Substitutions in a nanobody designed against an HTH cro/C1-type domain-containing protein

The target was an HTH cro/C1-type domain-containing protein from Actinomycetes: MPPLVREVIGDVLREARTTQGRTLREVSDTARVSLGYLSEVERGRKEPSSELLNAICDALDVPLSSVLTDAGERMASEERAAVAAPAGPSIDASTKVVIPPVASLALA

Starting nanobody, numbered sequentially along the chain: QLQLVESGGGLVQAGGSMRLSCAASGTSDLYYMGWHRQAPGKQRELVAKIDDGGITYDDSVKGRFTISRDNTKNTVYLQMNSLKVEDTAVYYCAAIEYRNLVRGYWGQGTQVTVSS

In silico complex, binder last:
């Protein structure tokens, strides 16, 4: 299941906040959003507008570009893993697909 | 990849003292180093941190704990005095590198147990 963009961004924001030792209330107050709204953004249940995302990043003292770059790196890693996955579950010889860049979806 | 190794935990009686150490691997330039703790059944919480804004302590440890950093060794310390049973927790070191301000690194944790 590929993660949604808002889920990855939420994870990046939550990791930054918790590693800095800051509470949801501390950051939400600084960003001028409710604590519940920030919690849902971090959980990937809300997609913030560009303006709100920028305000949250400012409150965390991190550049928005760093958030987006890290999110992009996480998504790229997931995309490479999906391409490299074996055809089907360990399957042996009966399925096949790769693209790896490839196309061959053969079997195996 | 940055790795953090905590040491110094163990068993101590209330009123006693203990010093934790956390060494970061490599020669990374660190923006943040700090200590967090997690008591059984509770959320992980900040204890003390050092970053570009200076040193910050949680109110429950002010006056009893002191954080310090040796930049020549990429090591942070937590001196814990006047320990209380409530300080019992797993203590985790955390760090953030300047090259990626949104990526946190954590140690595996060291147990501190304060007996009455």
């Amino acid at each position: 299941m590929p993660p949604l963009v808002r889920e990855v961004i939420g994870d990046v924001l939550r990791e930054a906040r918790t590693t800095q030792g800051r509470t949801l209330r501390e950051v939400s107050d600084t960003a001028r959003v409710s604590l519940g709204y920030l919690s849902e953004v971090e959980r990937g249940r809300k997609e913030p507008s560009s303006e709100l995302l920028n305000a949250i990043c400012d409150a965390l003292d991190v550049p928005l570009s760093s958030v987006l770059t890290d999110a992009g790196e996480r998504m790229a890693s997931e995309e490479r893993a999906a391409v490299a996955a074996p055809a089907g579950p360990s399957i042996d010889a009966s399925t096949k697909v790769v693209i790896p860049p490839v196309a061959s979806l053969a079997l195996a | 990849q940055l790795q953090l190794v905590e040491s110094g935990g163990g068993l101590v009686q209330a009123g006693g003292s203990m010093r934790l150490s956390c060494a970061a691997s490599g020669t990374s330039d660190l923006y943040y180093m700090g200590w967090h703790r997690q008591a059984p059944g509770k959320q992980r919480e900040l204890v003390a941190k050092i970053d570009d804004g200076g040193i910050t302590y949680d109110d429950s440890v002010k006056g009893r704990f002191t954080i310090s950093r040796d930049n020549t060794k990429n090591t942070v310390y937590l001196q814990m005095n006047s320990l209380k049973v409530e300080d019992t927790a797993v203590y985790y070191c955390a760090a953030i590198e300047y090259r990626n301000l949104v990526r946190g690194y954590w140690g595996q944790g060291t147990q501190v147990t304060v007996s009455s």

All structures and all gains or losses in binding were computed, and none was checked by experiment.

1. The first variant was p.Ala95Trp + p.Gly104Leu, at two small binder CDR3 residues that had only grazed target Thr19. It ranked far worse than the starting design. No reliable binding arrangement was predicted. Bulky side chains may not have fitted near the base of the loop, although the two effects could not be separated.

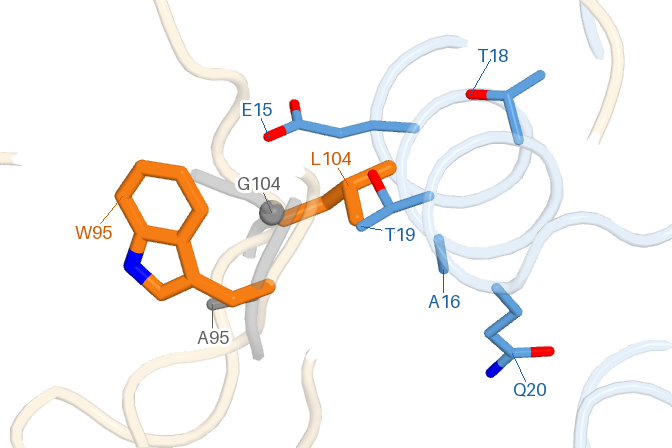
Binder p.Ala95Trp + p.Gly104Leu overlaid on the starting pose, with old side chains in gray, new ones in orange and target residues, including Thr19 and Gln20, in blue. These views use one predicted model apiece and draw its polar contacts as dashes; only those that persist from model to model count as bonds in the text.

2. In p.Ile96Gly + p.Val102Leu, binder Ile96 had rested against target Thr19, while Val102 had nestled among target Val12, Ala16, Val62, Ser66, Val67 and Asp70. These CDR3 substitutions were predicted to weaken binding greatly. The nanobody could not be placed with confidence. Glycine removes a side chain and loosens the backbone, and leucine may have been too long for the largely nonpolar patch that held valine.

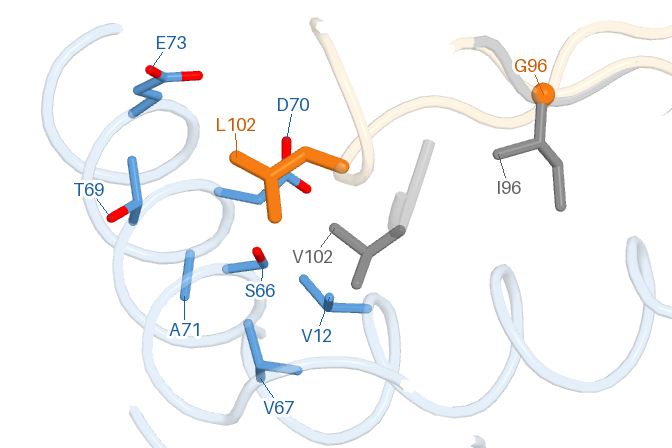
Binder p.Ile96Gly + p.Val102Leu overlaid on the starting pose, near target Val12, Ser66, Val67 and Asp70.

3. The variant p.Ile96Val + p.Asn100Arg shortened the binder side chain lying on target Thr19 and replaced the CDR3 asparagine that had hydrogen-bonded to target Asp70. It badly underperformed the starting design in silico, and its contacts were uncertain. Arginine can pair with aspartate, but its long reach may not have suited a contact made by the shorter asparagine.

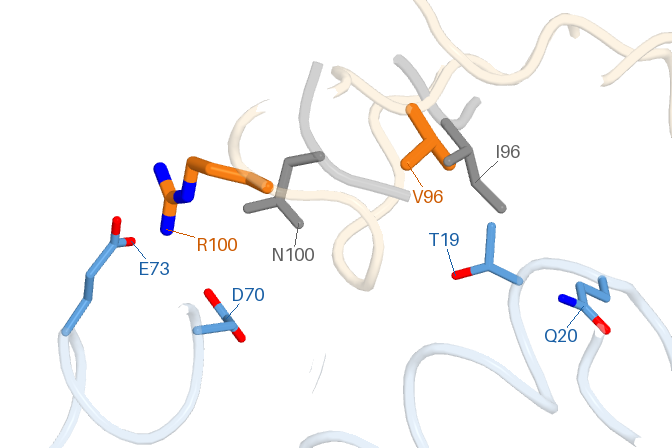
Binder p.Ile96Val + p.Asn100Arg with target Thr19, Gln20, Asp70 and Glu73.

4. With p.Lys49Tyr + p.Arg103Asp, two basic binder residues changed. Lys49 in CDR2 had hydrogen-bonded to the backbone of target Gln20, and Arg103 in CDR3 had formed a salt bridge with target Asp70 while lying near the like-charged target Arg74. The pair was predicted to destabilize the complex severely, and no dependable pose emerged. Repulsion between the new aspartate and target Asp70 was one plausible cause.

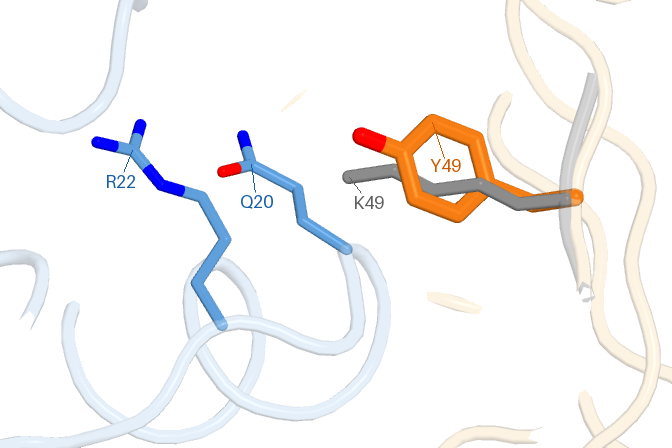
Binder p.Lys49Tyr overlaid on the starting pose, beside target Gln20 and Arg22.

5. Next, p.Ile96Thr + p.Arg103Lys altered the binder residues that had packed against target Thr19 and paired with target Asp70. The variant ranked worse than the starting design, with no trustworthy placement. Threonine kept the branching and lysine kept the charge, so the nonpolar bulk of isoleucine or the broad guanidinium group of arginine may have mattered too.

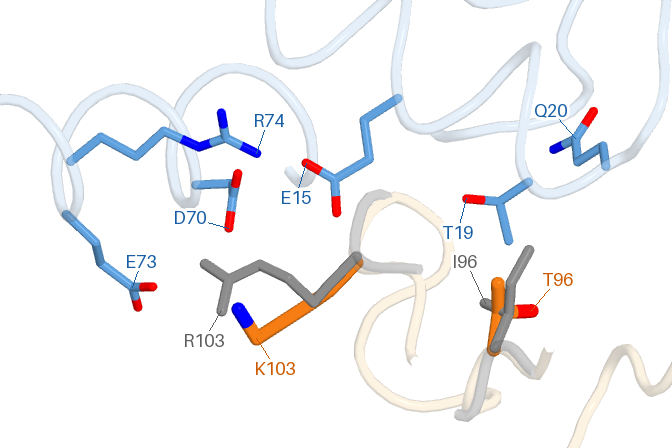
Binder p.Ile96Thr + p.Arg103Lys with target Thr19, Asp70, Glu73 and Arg74.

6. The substitutions p.Asn100His + p.Val102Glu replaced a binder hydrogen-bond partner of target Asp70 and the valine seated among target Val12, Val62 and Val67. Predicted binding weakened sharply. The geometry of the complex was unresolved, but a carboxylate would probably have been costly to bury in a nonpolar patch beside the acidic target Asp70.

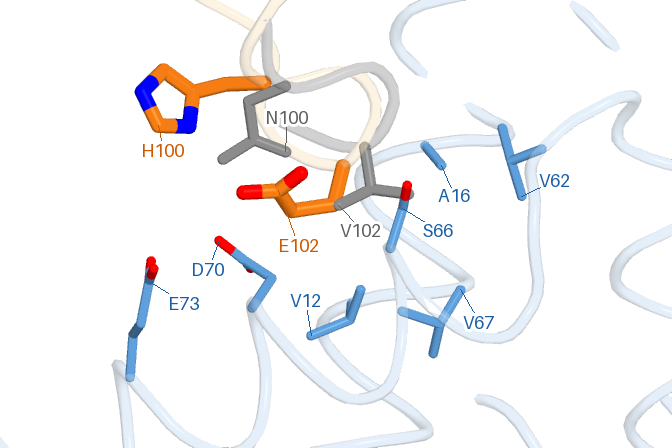
Binder p.Asn100His + p.Val102Glu overlaid on the starting pose, near target Val12, Val62, Val67 and Asp70.

7. In p.Asn100Arg + p.Gly104Thr, the binder's asparagine had bonded to target Asp70, and its glycine had brushed target Thr19. This variant ranked far below the starting design and had no convincing pose. Arginine at position 100 had now fared poorly with two different partners, though threonine could also have crowded the space left by glycine.

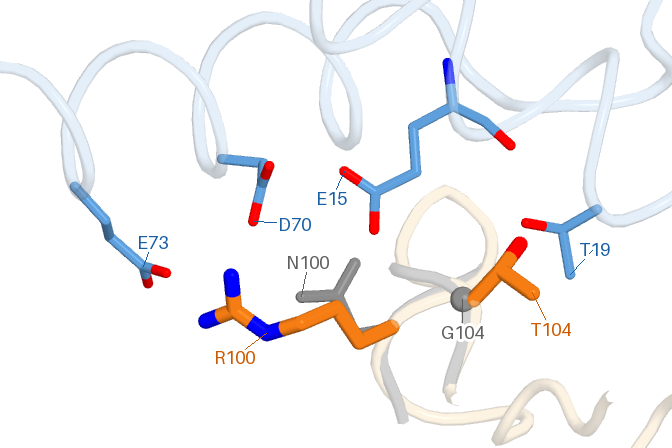
Binder p.Asn100Arg + p.Gly104Thr overlaid on the starting pose, with target Glu15, Thr19, Asp70 and Glu73.

8. The variant p.Tyr98Arg + p.Val102Leu combined a binder CDR3 position lacking steady target contact with the valine in the target's nonpolar patch. It underperformed by a wide margin in silico, and new contacts could not be assigned. Leucine was the likelier cause, since it reshaped a closely surrounded side chain, but it was not tested alone.

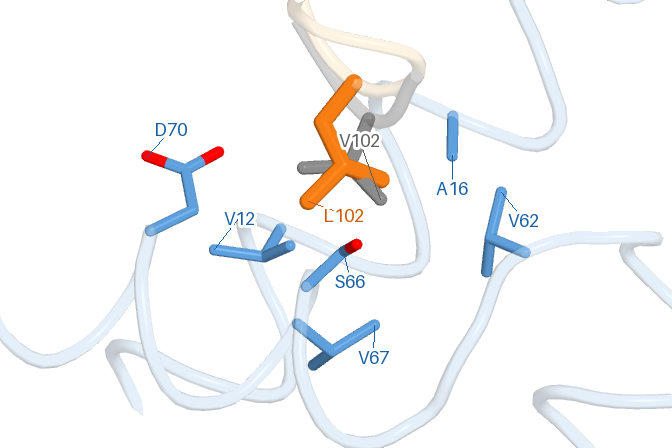
Binder p.Val102Leu among target Val12, Ala16, Val62, Ser66, Val67 and Asp70.

9. Both binder residues in p.Ile96Val + p.Gly104Asp had faced target Thr19, the isoleucine packing against it and the glycine scarcely reaching it. A large destabilization of the complex was predicted, without a reliable structure. Leucine, threonine and aspartate at position 104 had all accompanied losses, suggesting that the loop needed glycine's small size or backbone freedom.

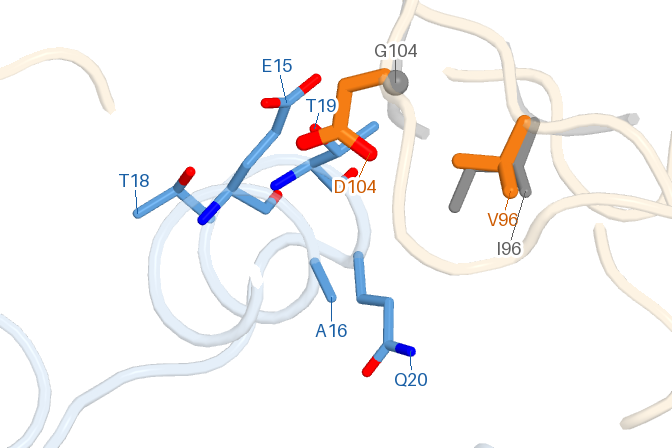
Binder p.Ile96Val + p.Gly104Asp overlaid on the starting pose, near target Glu15, Thr19 and Gln20.

10. In p.Tyr32Asn + p.Arg103Tyr, binder Tyr32 of CDR1 had hydrogen-bonded to the backbone of target Thr19 and leaned on target Gln20, while Arg103 had paired with target Asp70. The variant ranked far worse, leaving the starting nanobody as the best design so far. Its placement was uncertain. Loss of the ring at position 32, the charge at 103, or both could have been responsible.

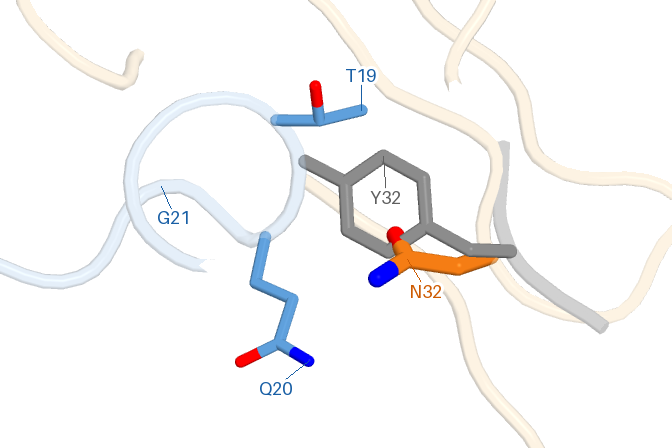
Binder p.Tyr32Asn overlaid on the starting pose, beside target Thr19, Gln20 and Gly21.

11. The variant p.Tyr32Phe + p.Glu97Pro removed the hydroxyl from the binder ring at target Thr19 and Gln20 and replaced a CDR3 glutamate with no lasting target contact. It was predicted to strengthen binding, and both substitutions were carried forward. Phe32 lost the hydrogen bond but packed against both target residues, Pro97 made no steady contact, and binder Arg103 gained a salt bridge to target Glu73. The hydroxyl thus seemed dispensable, and proline may have stiffened CDR3 in a useful shape, but neither substitution could be credited alone.

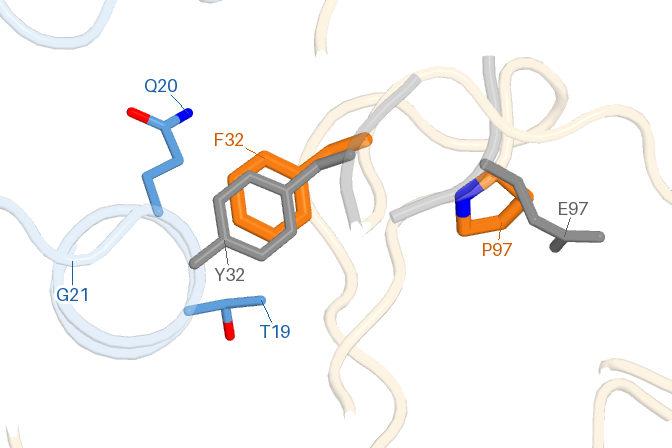
Binder p.Tyr32Phe + p.Glu97Pro with target Thr19, Gln20 and Gly21.

12. On this background came p.Lys49Tyr + p.Val102Ile. Binder Lys49 now only skimmed target Gln20, while Val102 still occupied the patch around target Val12, Val62 and Val67. The variant fell far behind the best design so far in silico and could not be positioned reliably. Even one extra carbon may have overfilled the patch, although tyrosine at position 49 had also appeared in an earlier loss.

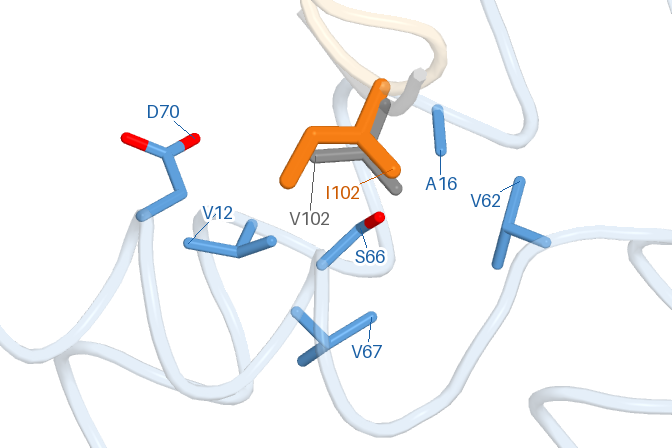
Binder p.Val102Ile among target Val12, Ala16, Val62, Ser66, Val67 and Asp70.

13. Neither binder residue in p.Leu30Phe + p.Tyr98Arg, in CDR1 and CDR3 respectively, had touched the target consistently. The variant outperformed the best design so far in silico, and both substitutions were kept. The new side chains also lacked steady contacts, but binder Tyr31 gained a hydrogen bond to the backbone of target Asp61. Their effect was presumably indirect, perhaps through loop shape. The tolerance of Arg98 here also pointed toward Leu102 as the problem in variant 8.

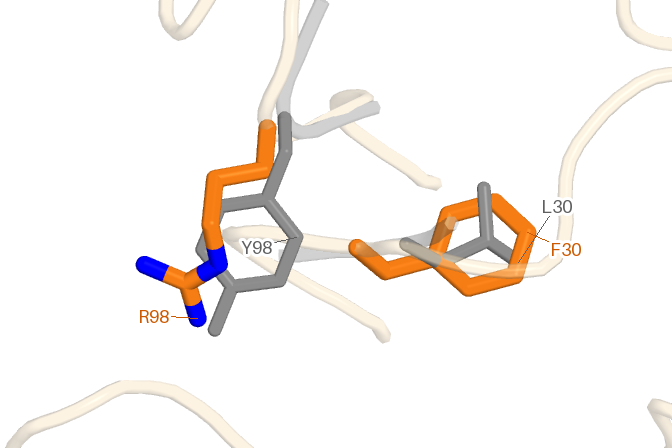
Binder p.Leu30Phe + p.Tyr98Arg, with no target residue near enough to be drawn.

14. With p.Phe32Thr + p.Ala95Thr, threonines replaced the binder ring lying on target Thr19 and Gln20 and the alanine at the edge of target Thr19. Binding was predicted to weaken greatly. Thr32 made no steady contact, and Thr95 remained marginal. Binder His36 gained packing on target Thr19, and Lys49 bonded to the backbone of target Gln20, but these gains apparently could not make up for the missing ring.

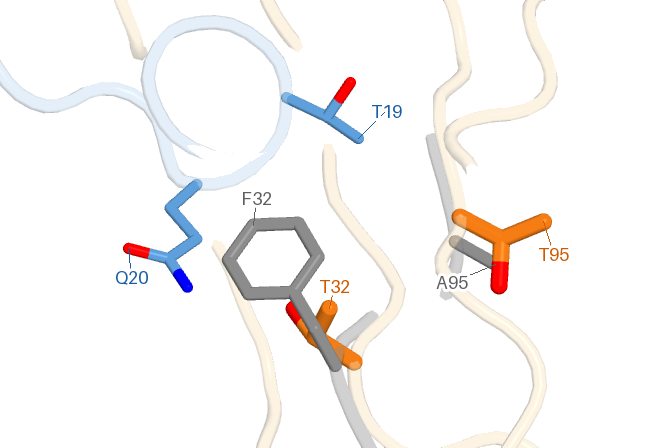
Binder p.Phe32Thr + p.Ala95Thr beside target Thr19 and Gln20.

15. The CDR1 pair p.Tyr31Ile + p.Phe32Gln changed the binder residues that had bonded to target Asp61 and covered target Thr19 and Gln20. It ranked far worse than the best design so far. Ile31 lost the contact, whereas Gln32 bonded to the Thr19 backbone and packed on Gln20, much as tyrosine had. Binder Lys49 and Ile96 gained contacts with target Gln20, but His36 and Asn100 lost their hydrogen bonds to target Thr19 and Asp70, and Leu101 left target Pro63. The two aromatic residues may therefore have helped to align the wider interface.

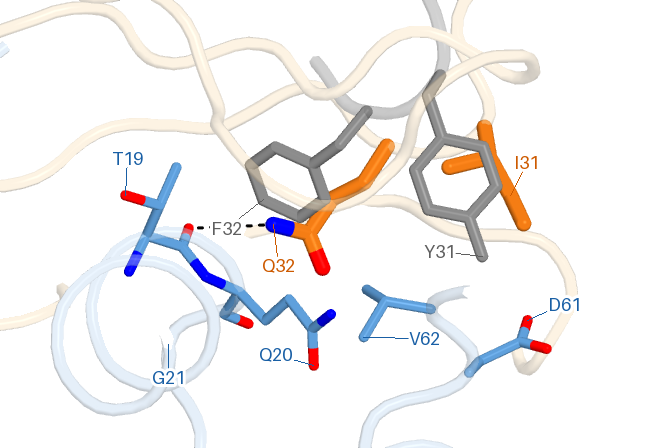
Binder p.Tyr31Ile + p.Phe32Gln with target Thr19, Gln20 and Asp61.

16. In p.Ala95Phe + p.Ile96Pro, the binder's alanine had lightly touched target Thr19 and its isoleucine had packed there. The substitutions were predicted to destabilize the complex strongly, and the nanobody shifted. Phe95 found no steady contact, while Pro96 lay against target Thr19 and Gln20. Binder Lys49, Ala94 and Pro97 gained contacts with target Gln20, Thr19 and Ala16, respectively, but Tyr31 and Phe32 lost theirs. Reshaping the base of CDR3 probably pulled CDR1 away from the target.

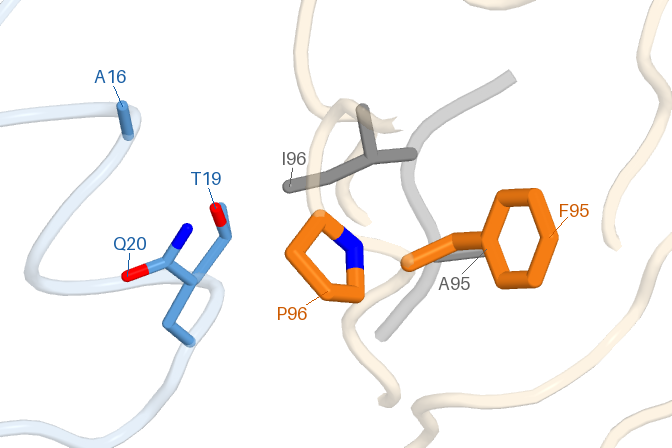
Binder p.Ala95Phe + p.Ile96Pro with target Ala16, Thr19 and Gln20.

17. The variant p.Lys49Tyr + p.Arg103Lys replaced the binder lysine that had grazed target Gln20 and the arginine that had bridged target Asp70 and Glu73. It underperformed heavily in silico and gave no credible pose. Lysine may have been unable to span both carboxylates, although the tyrosine could also have contributed.

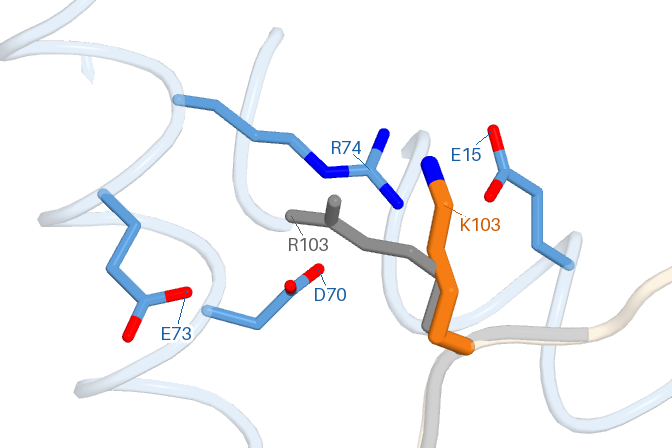
Binder p.Arg103Lys with target Glu15, Asp70, Glu73 and Arg74.

The best design overall was variant 13, carrying p.Leu30Phe + p.Tyr32Phe + p.Glu97Pro + p.Tyr98Arg. It ranked far better than the start, and its interface was predicted with moderate confidence.

Its sequence was: QLQLVESGGGLVQAGGSMRLSCAASGTSDFYFMGWHRQAPGKQRELVAKIDDGGITYDDSVKGRFTISRDNTKNTVYLQMNSLKVEDTAVYYCAAIPRRNLVRGYWGQGTQVTVSS

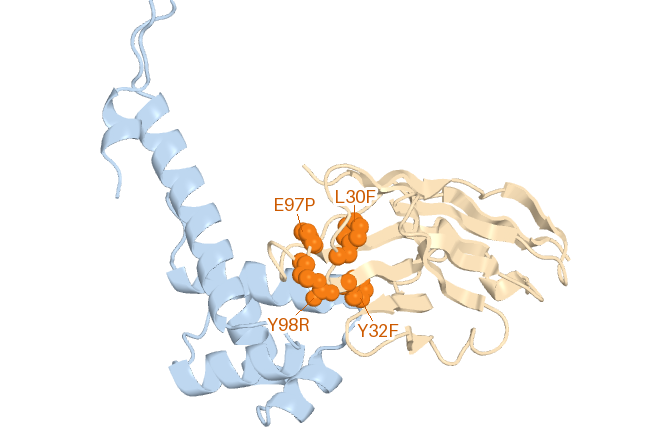
The whole final complex, with the target in pale blue, the binder in pale orange and side chains that differ from the start as orange spheres.

Against this target, the predictions favored a compact valine at binder position 102, which in the final design packed against target Val12, Val62, Ser66 and Asp70. Around it, they favored Arg103 pairing with target Asp70 and Glu73, Asn100 hydrogen-bonding to target Asp70, and the nonpolar Leu101 resting on target Pro63. In CDR1 they favored aromatic side chains, with Tyr31 reaching the backbone of target Asp61 and Phe32 covering target Thr19 and Gln20. Binder Ile96 and the unvaried framework residues His36 and Trp106 also met target Thr19, while framework Leu46 lay on target Gly21.

The predictions disfavored variants with larger or charged residues at binder position 102, added bulk at 95 or 104, a nonaromatic residue at 32, tyrosine at 49, or replacements for Ile96, Asn100 or Arg103, even conservative ones. Because every variant carried two substitutions, these preferences remained inferences. Both predicted gains left the contacting CDR3 side chains intact and kept a ring at position 32 while changing nearby loop residues that made no steady contact with the target.